Reshaping an antibody Fv against a TusA family sulfurtransferase

The starting design was an antibody Fv modelled against a helix, and the strand beside it, of a TusA family sulfurtransferase from Argonema. All structures and binding outcomes here came from computation, not from experiment.

Target sequence, possibly a single domain: MSNPALSTPDAHLDLRGTPCPINFVRTKLRLEQMSQGSLLEVWLDPGEPIEQVPDSLVMEGYQLEQVEDRNGFFAILVRRPLD

Starting Fv: VH: QVQLTESGPGLVAPSQSLSITCTVSGFSLTNYSVHWVRQPPGKGLEWLVVIFWDDATFYNSALKSRLSISKDNSKSQVFLKMNSLQTDDTAMYYCARGSIMSYWGQGTTLTVSS VL: DIELTQSPATLSVTPGDSVSLSCRASQSVNILMHWYQQKSHESPRLLIKYSSQLESGIPSRFSGSGSGTDFTLSINSVETEDFGMYFCQQSQVPPYTFGGGTKLEIK

A model of the two together, with the target as the first chain:
């Protein structure tokens, strides 16, 4: 296995079937309700969601620690930074 | 299908301003960021600026005082302006979609020469 | 700004050789490192995204690895069409800087 062991997320949010920008808004709201330094796993559809949501999160200052292709959707790991 | 096309003046004199346009098709500027990247002849790629779907912008730190970016969503156009051109601003100028730049324009050459 | 240092500046190889190109970031970019190929008189082409994911349409002889600050692009059995420039680029934090590039040339 070439990939290192992955961090265990503190929470999970399934946004398959959720269009942009609602998927980004829901991700941001969930992260804001979690403790600083928390890790959220988010599931996104291919296409516009996986192409747009990571950019939006990085723009807002969140840390994108992983993007994984799960054969039909993507899982991302997003960390709420310490303030 | 996704396309980006740059257009600009080609040749400008030193101290003048650059205005170049990226015209996009196959996607909406309300959904994707667009970046400008330049490449001087025989040299590497230099990231310049991004405009996001919600009009947030970020600039190359060294060029920030001379650059501006704007867009017209309804015309599918992104505009790059650069003031106080010098000869070392001579380069190929590209626009690209997304922070992972899977789609690039063909580029437009700017020559800054008297 | 995050500075990306690519090494070596030039690799001279014979077709069939396997090579590795290095990109080091001045601070962590997690997995948000991407690799581009640029041939003469062409726009850059995305090869690898998120450190290790092969872009659609790119030959499987290309692979990527790394996280944090140290990243590698590998080409298994270089073909003549692979000669050109290779750039790394980070998208963790604006400005979204590029490395200085590695030239892959025929020996």
């Amino acid at each position: 296995m070439s990939n290192p062991a992955l961090s265990t997320p503190d929470a999970h949010l399934d946004l398959r079937g959720t269009p942009c920008p609602i998927n980004f808004v829901r991700t941001k709201l969930r992260l804001e309700q979690m403790s600083q330094g928390s890790l959220l796993e988010v599931w996104l559809d291919p296409g516009e969601p996986i192409e747009q949501v990571p950019d939006s999160l990085v723009m807002e200052g969140y840390q994108l620690e992983q993007v994984e292709d799960r054969n039909g959707f993507f899982a991302i790991l997003v960390r709420r930074p310490l303030d | 299908q996704v396309q980006l096309t740059e257009s600009g003046p080609g040749l400008v004199a030193p101290s003048q301003s650059l205005s170049i346009t990226c015209t996009v098709s196959g996607f909406s500027l309300t959904n994707y960021s667009v970046h400008w990247v330049r490449q001087p002849p025989g040299k590497g790629l230099e990231w310049l600026v991004v405009i996001f779907w919600d009009d947030a912008t970020f600039y190359n730190s060294a060029l920030k005082s001379r650059l501006s970016i704007s867009k017209d969503n309804s015309k599918s156009q992104v505009f790059l302006k650069m003031n106080s051109l010098q000869t070392d601003d001579t380069a190929m100028y590209y626009c690209a979609r997304g922070s992972i730049m899977s789609y690039w324009g063909q580029g437009t050459t700017l020559t800054v020469s008297s | 700004d995050i500075e990306l240092t690519q090494s070596p500046a030039t690799l001279s190889v014979t077709p069939g050789d396997s090579v590795s190109l290095s990109c080091r970031a001045s601070q962590s970019v997690n997995i948000l490192m991407h690799w581009y190929q640029q041939k003469s008189h062409e726009s850059p082409r995305l090869l690898i995204k998120y450190s290790s994911q092969l872009e659609s349409g790119i030959p499987s002889r290309f692979s990527g690895s790394g996280s944090g600050t140290d990243f590698t692009l590998s080409i298994n059995s270089v073909e003549t069409e692979d000669f050109g420039m290779y750039f790394c680029q980070q998208s963790q934090v604006p400005p979204y800087t590029f490395g200085g590039g590695t030239k892959l040339e025929i020996k």

H: and L: mark the antibody's heavy and light chains, each numbered sequentially, and residues without a prefix belong to the target. The heavy chain covered the helical side. H:Asn31 and H:Tyr32 met Glu48, H:Arg97 formed a salt bridge with Glu51, H:Ser99 hydrogen-bonded to Asp55, and H:Phe52, H:Ala56 and H:Phe58 gathered around Met59. The light chain lay along the strand from Leu64 to Val67. This design was the first baseline, the running best on which edits were made.

1. The first design combined H:Asn31→Ala, H:Trp53→Tyr and L:Leu32→Phe, and it was a poorer predicted binder. In the baseline, the asparagine had hydrogen-bonded to Glu48, the tryptophan had covered Gln52, Asp55 and Ser56, and the leucine had rested on Leu64. Alanine cannot make that side-chain bond, but the variant had no reliable pose, so the cause remained open.

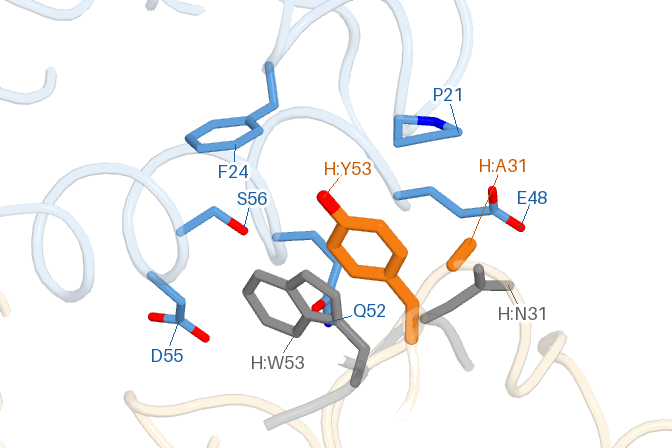
H:Trp53→Tyr and H:Asn31→Ala near Glu48, Gln52, Asp55 and Ser56, with old side chains gray, new ones orange and target residues blue. Dashes in these pictures mark polar contacts in a single prediction; the text follows the consensus of the predictions, so the two can differ.

2. With L:Ile31→Val alone, in CDR-L1, predicted binding was far stronger. Isoleucine had stretched across Glu65, Gln66 and Val67, whereas valine, one carbon shorter, leaned only on Gln66. Across the interface, H:Ser33 gained a backbone hydrogen bond to Gln52, while H:Trp53 drew away from Asp55 and Ser56. The smaller side chain may have let the whole Fv settle differently. This became the baseline.

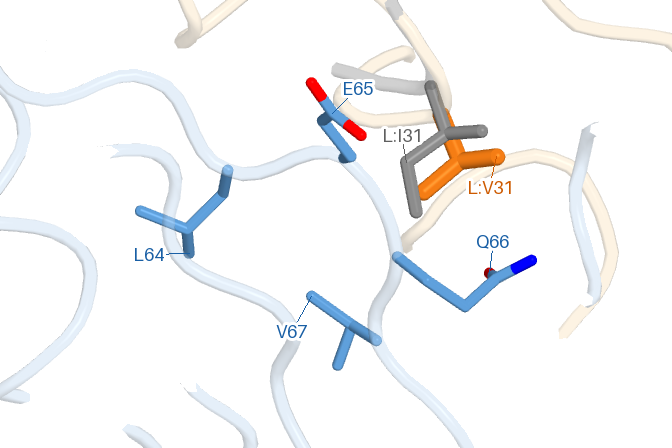
L:Ile31→Val beside Leu64, Glu65, Gln66 and Val67.

3. L:Tyr50→Phe, in CDR-L2, gave a poorer predicted binder. Both rings lay against Val67, and L:Asn30 even gained a hydrogen bond to Gln63, so the contacts did not explain the loss. The only chemical difference was the hydroxyl, which suggested that it was worth keeping.

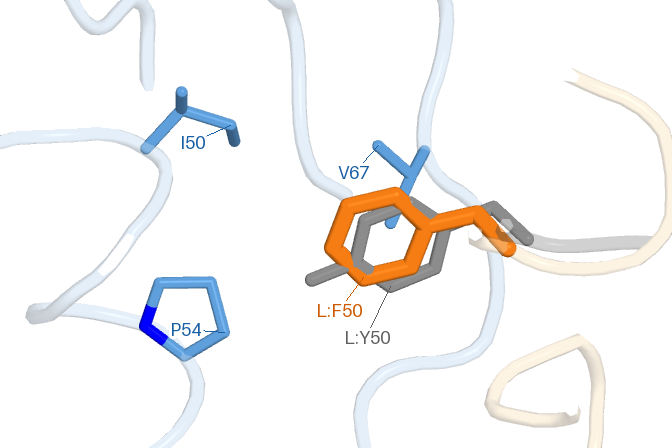
L:Tyr50→Phe with Ile50, Pro54 and Val67.

4. H:Val50→Asp, H:Gly98→Glu and L:Val31→Arg went in together, and predicted binding was far weaker. The heavy-chain valine had grazed Met59, the glycine had grazed Asp55, and the light-chain valine had rested on Gln66. No dependable pose emerged. New carboxylates facing an acidic helix were a plausible liability, as was a long arginine where shortening had just helped.

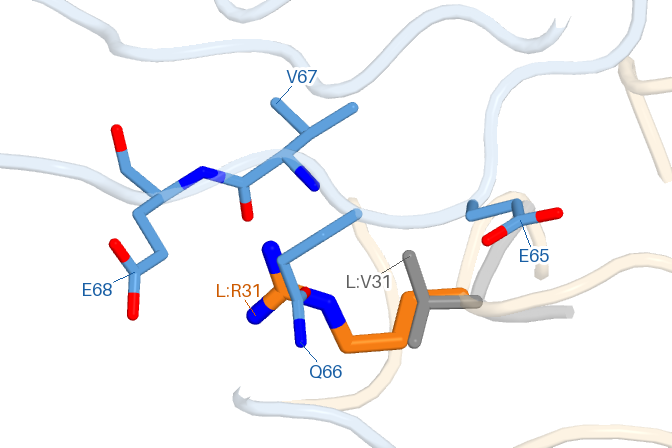
L:Val31→Arg, laid onto the earlier design's pose, near Glu65, Gln66, Val67 and Glu68.

5. Pairing H:Gly98→Ser in CDR-H3 with L:Gln53→Val in CDR-L2 produced a better predicted binder. Where glycine had only brushed Asp55, serine sat against Glu51 and hydrogen-bonded to it, and H:Ile100 and H:Ser102 joined it there. Valine gave up glutamine's bond to the Val67 backbone for nonpolar contact with Val67 and Phe74. A hydroxyl suits a carboxylate and valine suits a greasy patch, so either edit could have helped. Both passed into the new baseline.

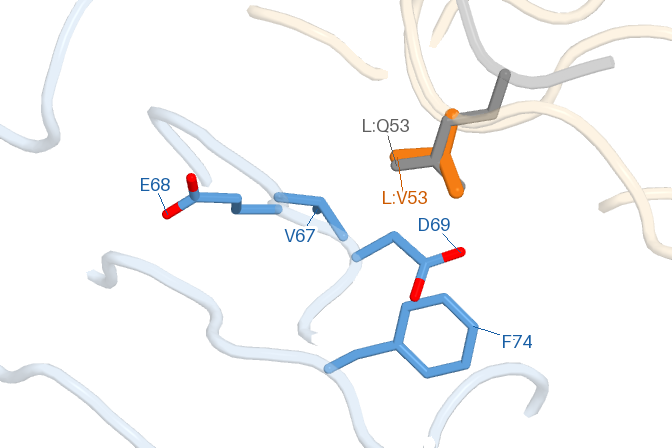
L:Gln53→Val among Val67, Glu68, Asp69 and Phe74.

6. After H:Asp54→Phe in CDR-H2 and L:Tyr96→Leu in CDR-L3, predicted binding was much weaker. The aspartate had made no lasting contact, and phenylalanine only skimmed Ser56. Leucine lost the tyrosine's faint touch on Met59. Farther off, H:Tyr32 lost its bond to the Glu48 backbone and L:Lys49 left Phe74. The edited sites themselves explained little, though the tyrosine may have helped support the neighbouring loops.

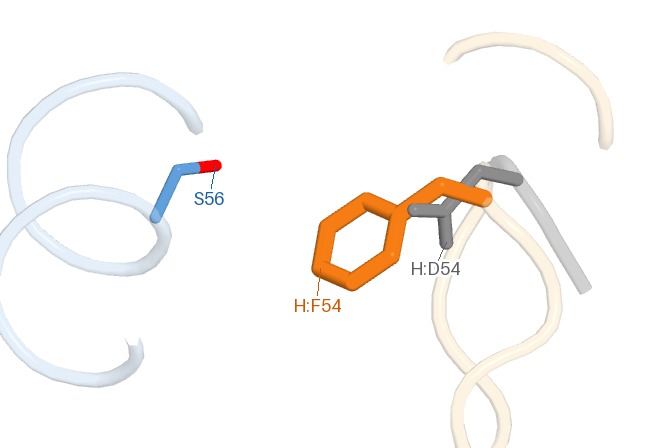
H:Asp54→Phe next to Ser56.

7. The design with H:Ser33→His, H:Ile100→Leu and L:Tyr50→Glu was a far poorer predicted binder. The serine had lightly touched Gln52, and the isoleucine had lain against Glu51. L:Tyr50, in this baseline, had hydrogen-bonded to the Ile50 backbone while nestling among Ile50, Pro54, Leu64 and Val67. Glutamate seemed ill suited to that nonpolar setting, but with several edits and no trustworthy pose, this was only an inference.

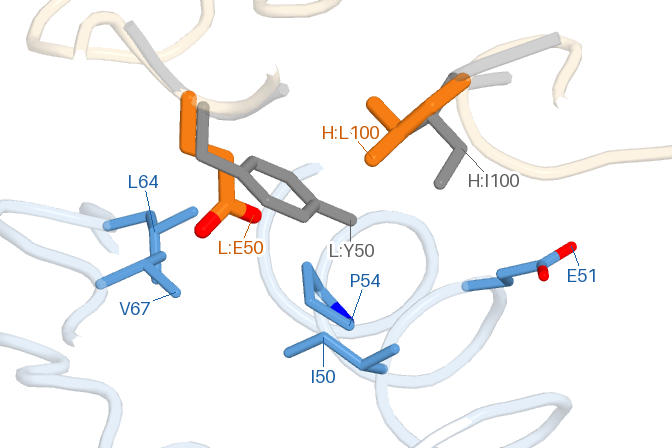
L:Tyr50→Glu and H:Ile100→Leu, laid onto the earlier design's pose, with Ile50, Glu51, Pro54, Leu64 and Val67.

8. L:Asn30→Ile and L:Val31→Asn, together with the framework edit L:Lys49→Phe, made predicted binding far weaker. Isoleucine reached Glu65, where asparagine had just skirted Gln63 and Leu64. The new asparagine bonded to the Val67 backbone but surrendered valine's fit along Leu64, Glu65 and Gln66. Phenylalanine made less contact with Phe74 than lysine had, and L:Tyr50 slipped off Leu64. The added hydrogen bond apparently did not repay the lost packing.

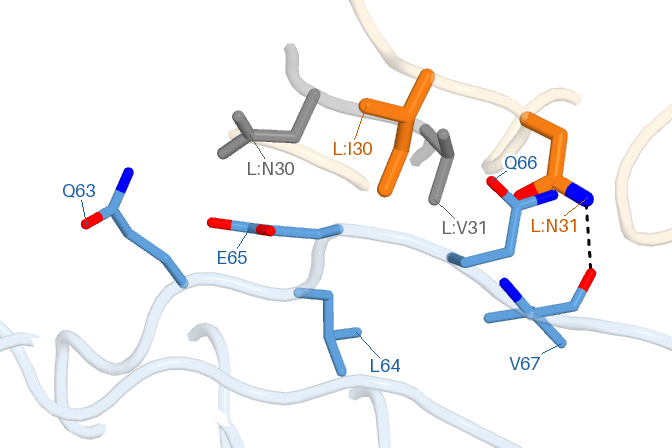
L:Val31→Asn and L:Asn30→Ile along the strand from Gln63 to Val67.

9. H:Asn31→Arg, H:Phe52→Ile and H:Trp53→Tyr yielded a poorer predicted binder. Arginine added a salt bridge to asparagine's contact with Glu48, and tyrosine settled on Pro21, which tryptophan had only brushed. Isoleucine, however, hardly reached Met59, whereas phenylalanine had covered both Met59 and Asp55. H:Ser102 also lost its bond to Glu51. An attractive charge pair was not enough in this combination, perhaps because the helix had lost aromatic cover.

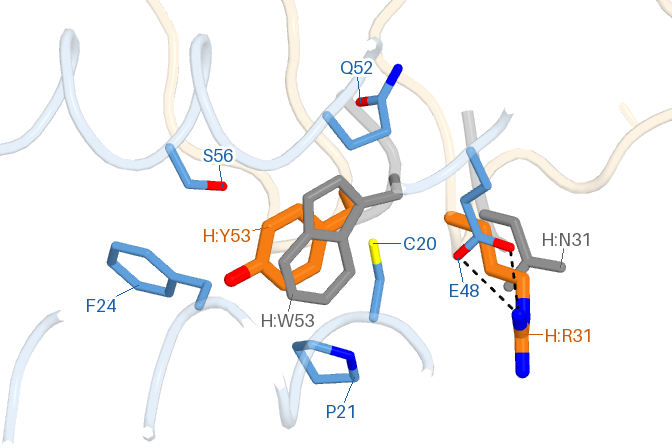
H:Asn31→Arg and H:Trp53→Tyr with Pro21, Phe24, Glu48, Gln52 and Ser56.

10. For the single CDR-H3 edit H:Ile100→Pro, predicted binding was far weaker. Isoleucine had pressed against Glu51, while proline held no stable contact. The hydrogen bonds from H:Ser99 to Asp55, H:Ser102 to Glu51 and L:Tyr50 to the Ile50 backbone all disappeared. Proline restricts the backbone and lacks an amide hydrogen, so it probably distorted the loop that presented those serines.

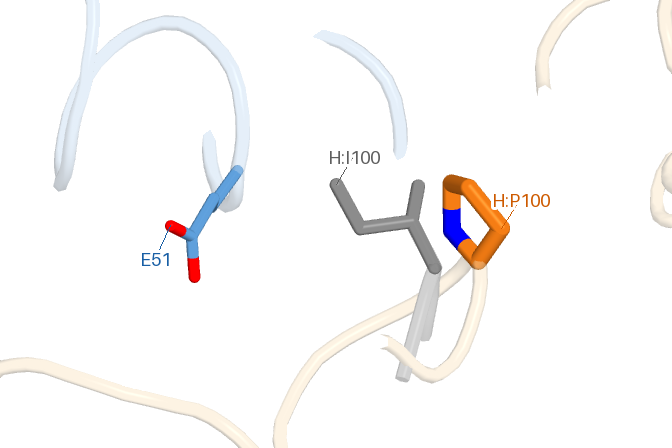
H:Ile100→Pro beside Glu51.

11. H:Ile100→Pro combined with L:Leu32→Val was a poorer predicted binder than the baseline, though by less than the proline alone. Proline again left Glu51, and the same serine bonds broke. Valine kept leucine's contact with Leu64 but not with Val58. New hydrogen bonds, from H:Ser33 to Gln52 and from H:His35 to Asp55, suggested that the smaller side chain allowed a shift that partly compensated.

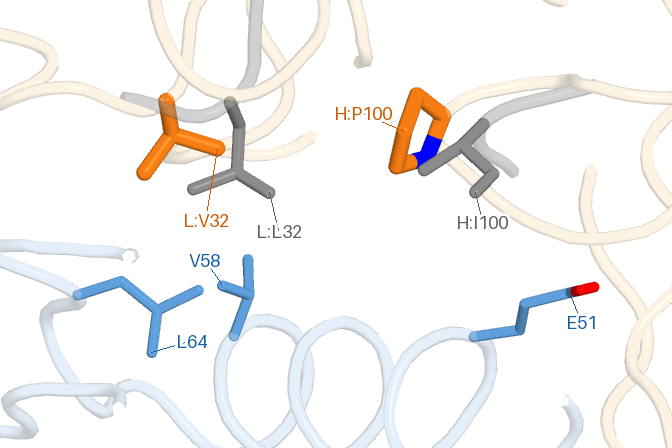
L:Leu32→Val and H:Ile100→Pro with Glu51, Val58 and Leu64.

12. With H:Tyr32→Leu in CDR-H1, plus H:Asp54→Phe and H:Phe58→Tyr in CDR-H2, predicted binding was stronger. Leucine gave up tyrosine's bond to the Glu48 backbone but lay against Gln52 as well as Glu48 and Glu51. H:Phe54 grazed Ser56 and Met59, and H:Tyr58 stayed on Met59. Nearby, H:Trp53 gained contact with Phe24 and a hydrogen bond to Ser56. Closer fit or the removal of a negative charge could have helped, but no edit was isolated. All three entered the baseline. H:Phe54 had also appeared in design 6, which pointed suspicion there toward L:Tyr96→Leu.

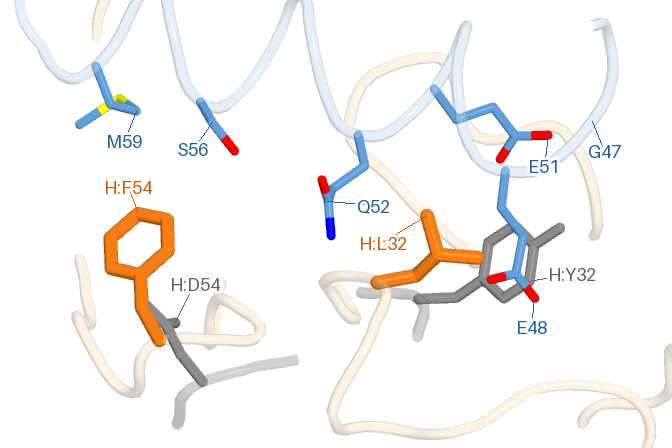
H:Tyr32→Leu and H:Asp54→Phe with Glu48, Glu51, Gln52, Ser56 and Met59.

13. H:Ser33→Arg, H:Ser99→Pro and L:Asn30→Gly gave a much poorer predicted binder. Arginine hydrogen-bonded to Gln52 and Ser56, where serine had only skimmed Asp55. Proline touched Asp55 but could not replace H:Ser99's hydrogen bond, and glycine lost asparagine's light contact with the strand. H:Asn31 also lost its bonds to Glu48 and Gln52. Arginine may have crowded its loop, or proline may again have disturbed CDR-H3.

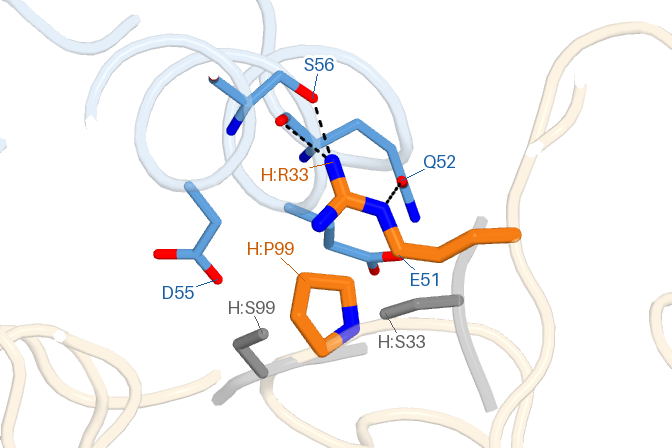
H:Ser33→Arg and H:Ser99→Pro facing Glu51, Gln52, Asp55 and Ser56.

14. H:Ser99→Asn on its own left predicted binding essentially unchanged. Asparagine kept the hydrogen bond to Asp55 and added a backbone bond and closer contact, while H:Phe52 lost its hold on that same aspartate. Either small polar donor seemed to serve, and the baseline kept its serine.

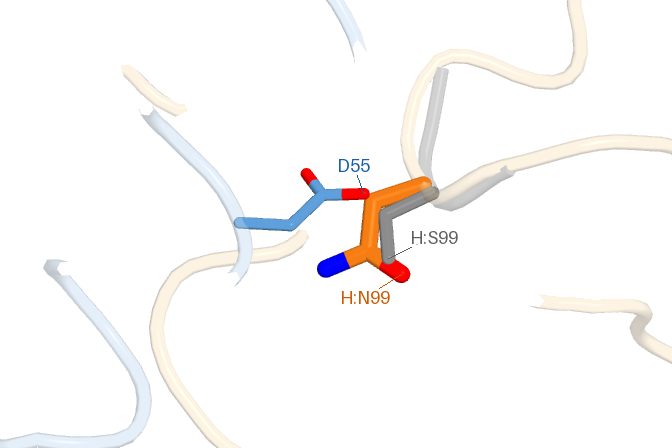
H:Ser99→Asn next to Asp55.

15. When H:Ser33→Tyr, L:Asn30→Phe and L:Leu32→Phe were combined, predicted binding was far weaker. Tyrosine turned serine's faint contact with Asp55 into a hydrogen bond, but H:Phe52 left Asp55 and H:Trp53 lost its bond to Ser56. The new phenylalanines reached nothing new, with L:Phe30 skirting Gln63 and Leu64 and L:Phe32 lying on Val58 and Leu64. The extra bulk may have displaced useful neighbours.

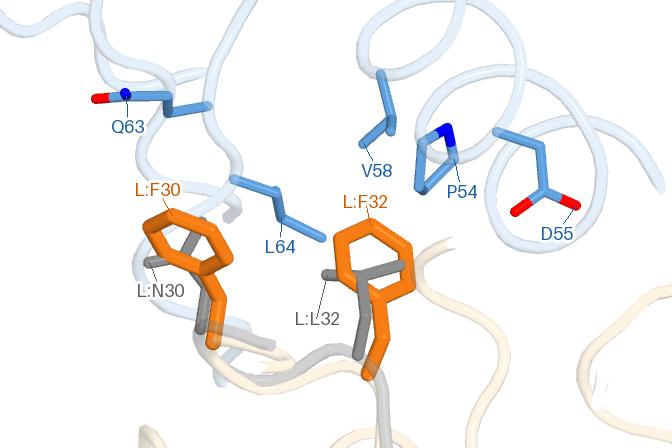
L:Leu32→Phe and L:Asn30→Phe with Pro54, Asp55, Val58, Gln63 and Leu64.

16. H:Ile100→Met with L:Ser91→Trp, in CDR-L3, made a far poorer predicted binder. Methionine lay against Glu51 as isoleucine had. Tryptophan pressed on Asp55, where serine had just brushed Val58, and L:Val31 lost Leu64. A large ring may have crowded the aspartate, or the flexible methionine may have braced CDR-H3 less well. The contacts could not separate these possibilities.

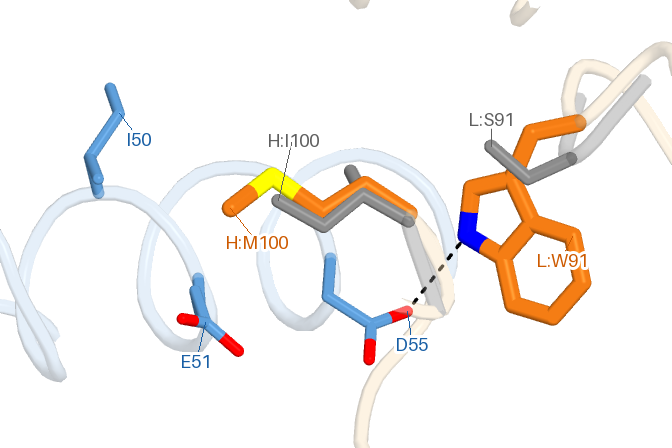
L:Ser91→Trp and H:Ile100→Met with Ile50, Glu51 and Asp55.

Design 12 was the best overall, a far better predicted binder than the start, with a confidently modelled interface. It carried L:Ile31→Val, H:Gly98→Ser, L:Gln53→Val, H:Tyr32→Leu, H:Asp54→Phe and H:Phe58→Tyr.

Final Fv: VH: QVQLTESGPGLVAPSQSLSITCTVSGFSLTNLSVHWVRQPPGKGLEWLVVIFWFDATYYNSALKSRLSISKDNSKSQVFLKMNSLQTDDTAMYYCARSSIMSYWGQGTTLTVSS VL: DIELTQSPATLSVTPGDSVSLSCRASQSVNVLMHWYQQKSHESPRLLIKYSSVLESGIPSRFSGSGSGTDFTLSINSVETEDFGMYFCQQSQVPPYTFGGGTKLEIK

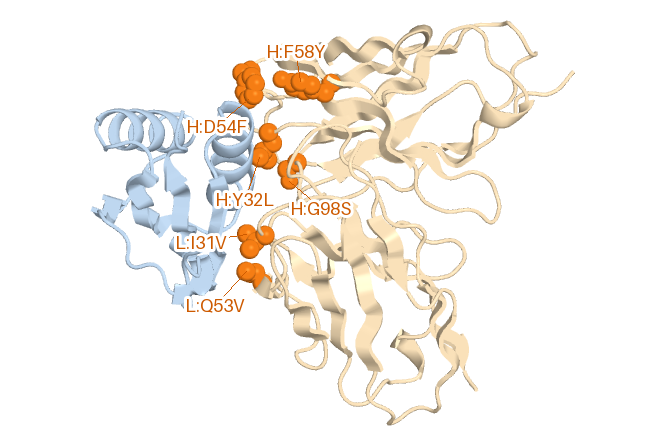
The whole final complex, with the target pale blue, the binder pale orange and side chains that differ from the start as orange spheres.

For this target, the predictions favored polar partners for the helix's acidic residues. H:Arg97, H:Ser98 and H:Ser102 bonded to Glu51, with H:Ile100 alongside. Asp55 took serine or asparagine at H:99, and H:Asn31 bonded to Glu48, next to H:Leu32. Aromatic rings covered the surrounding surface, with H:Phe52 and H:Tyr58 on Met59 and H:Trp53 against Pro21, Phe24 and Gln52.

Along the strand, the predictions favored compact nonpolar side chains, namely L:Val31, L:Leu32 and L:Val53, over a surface that included Val58, Leu64, Val67 and Phe74. They also favored L:Tyr50, with its ring in the nonpolar patch and its hydroxyl retained. The clearest thing to avoid was proline in CDR-H3. Designs with new acidic residues, or larger side chains at H:33, L:32 or L:91, were also poorer predicted binders, although those edits were only tested in combination. An extra hydrogen bond or salt bridge was no assurance of stronger predicted binding when established contacts were lost alongside it.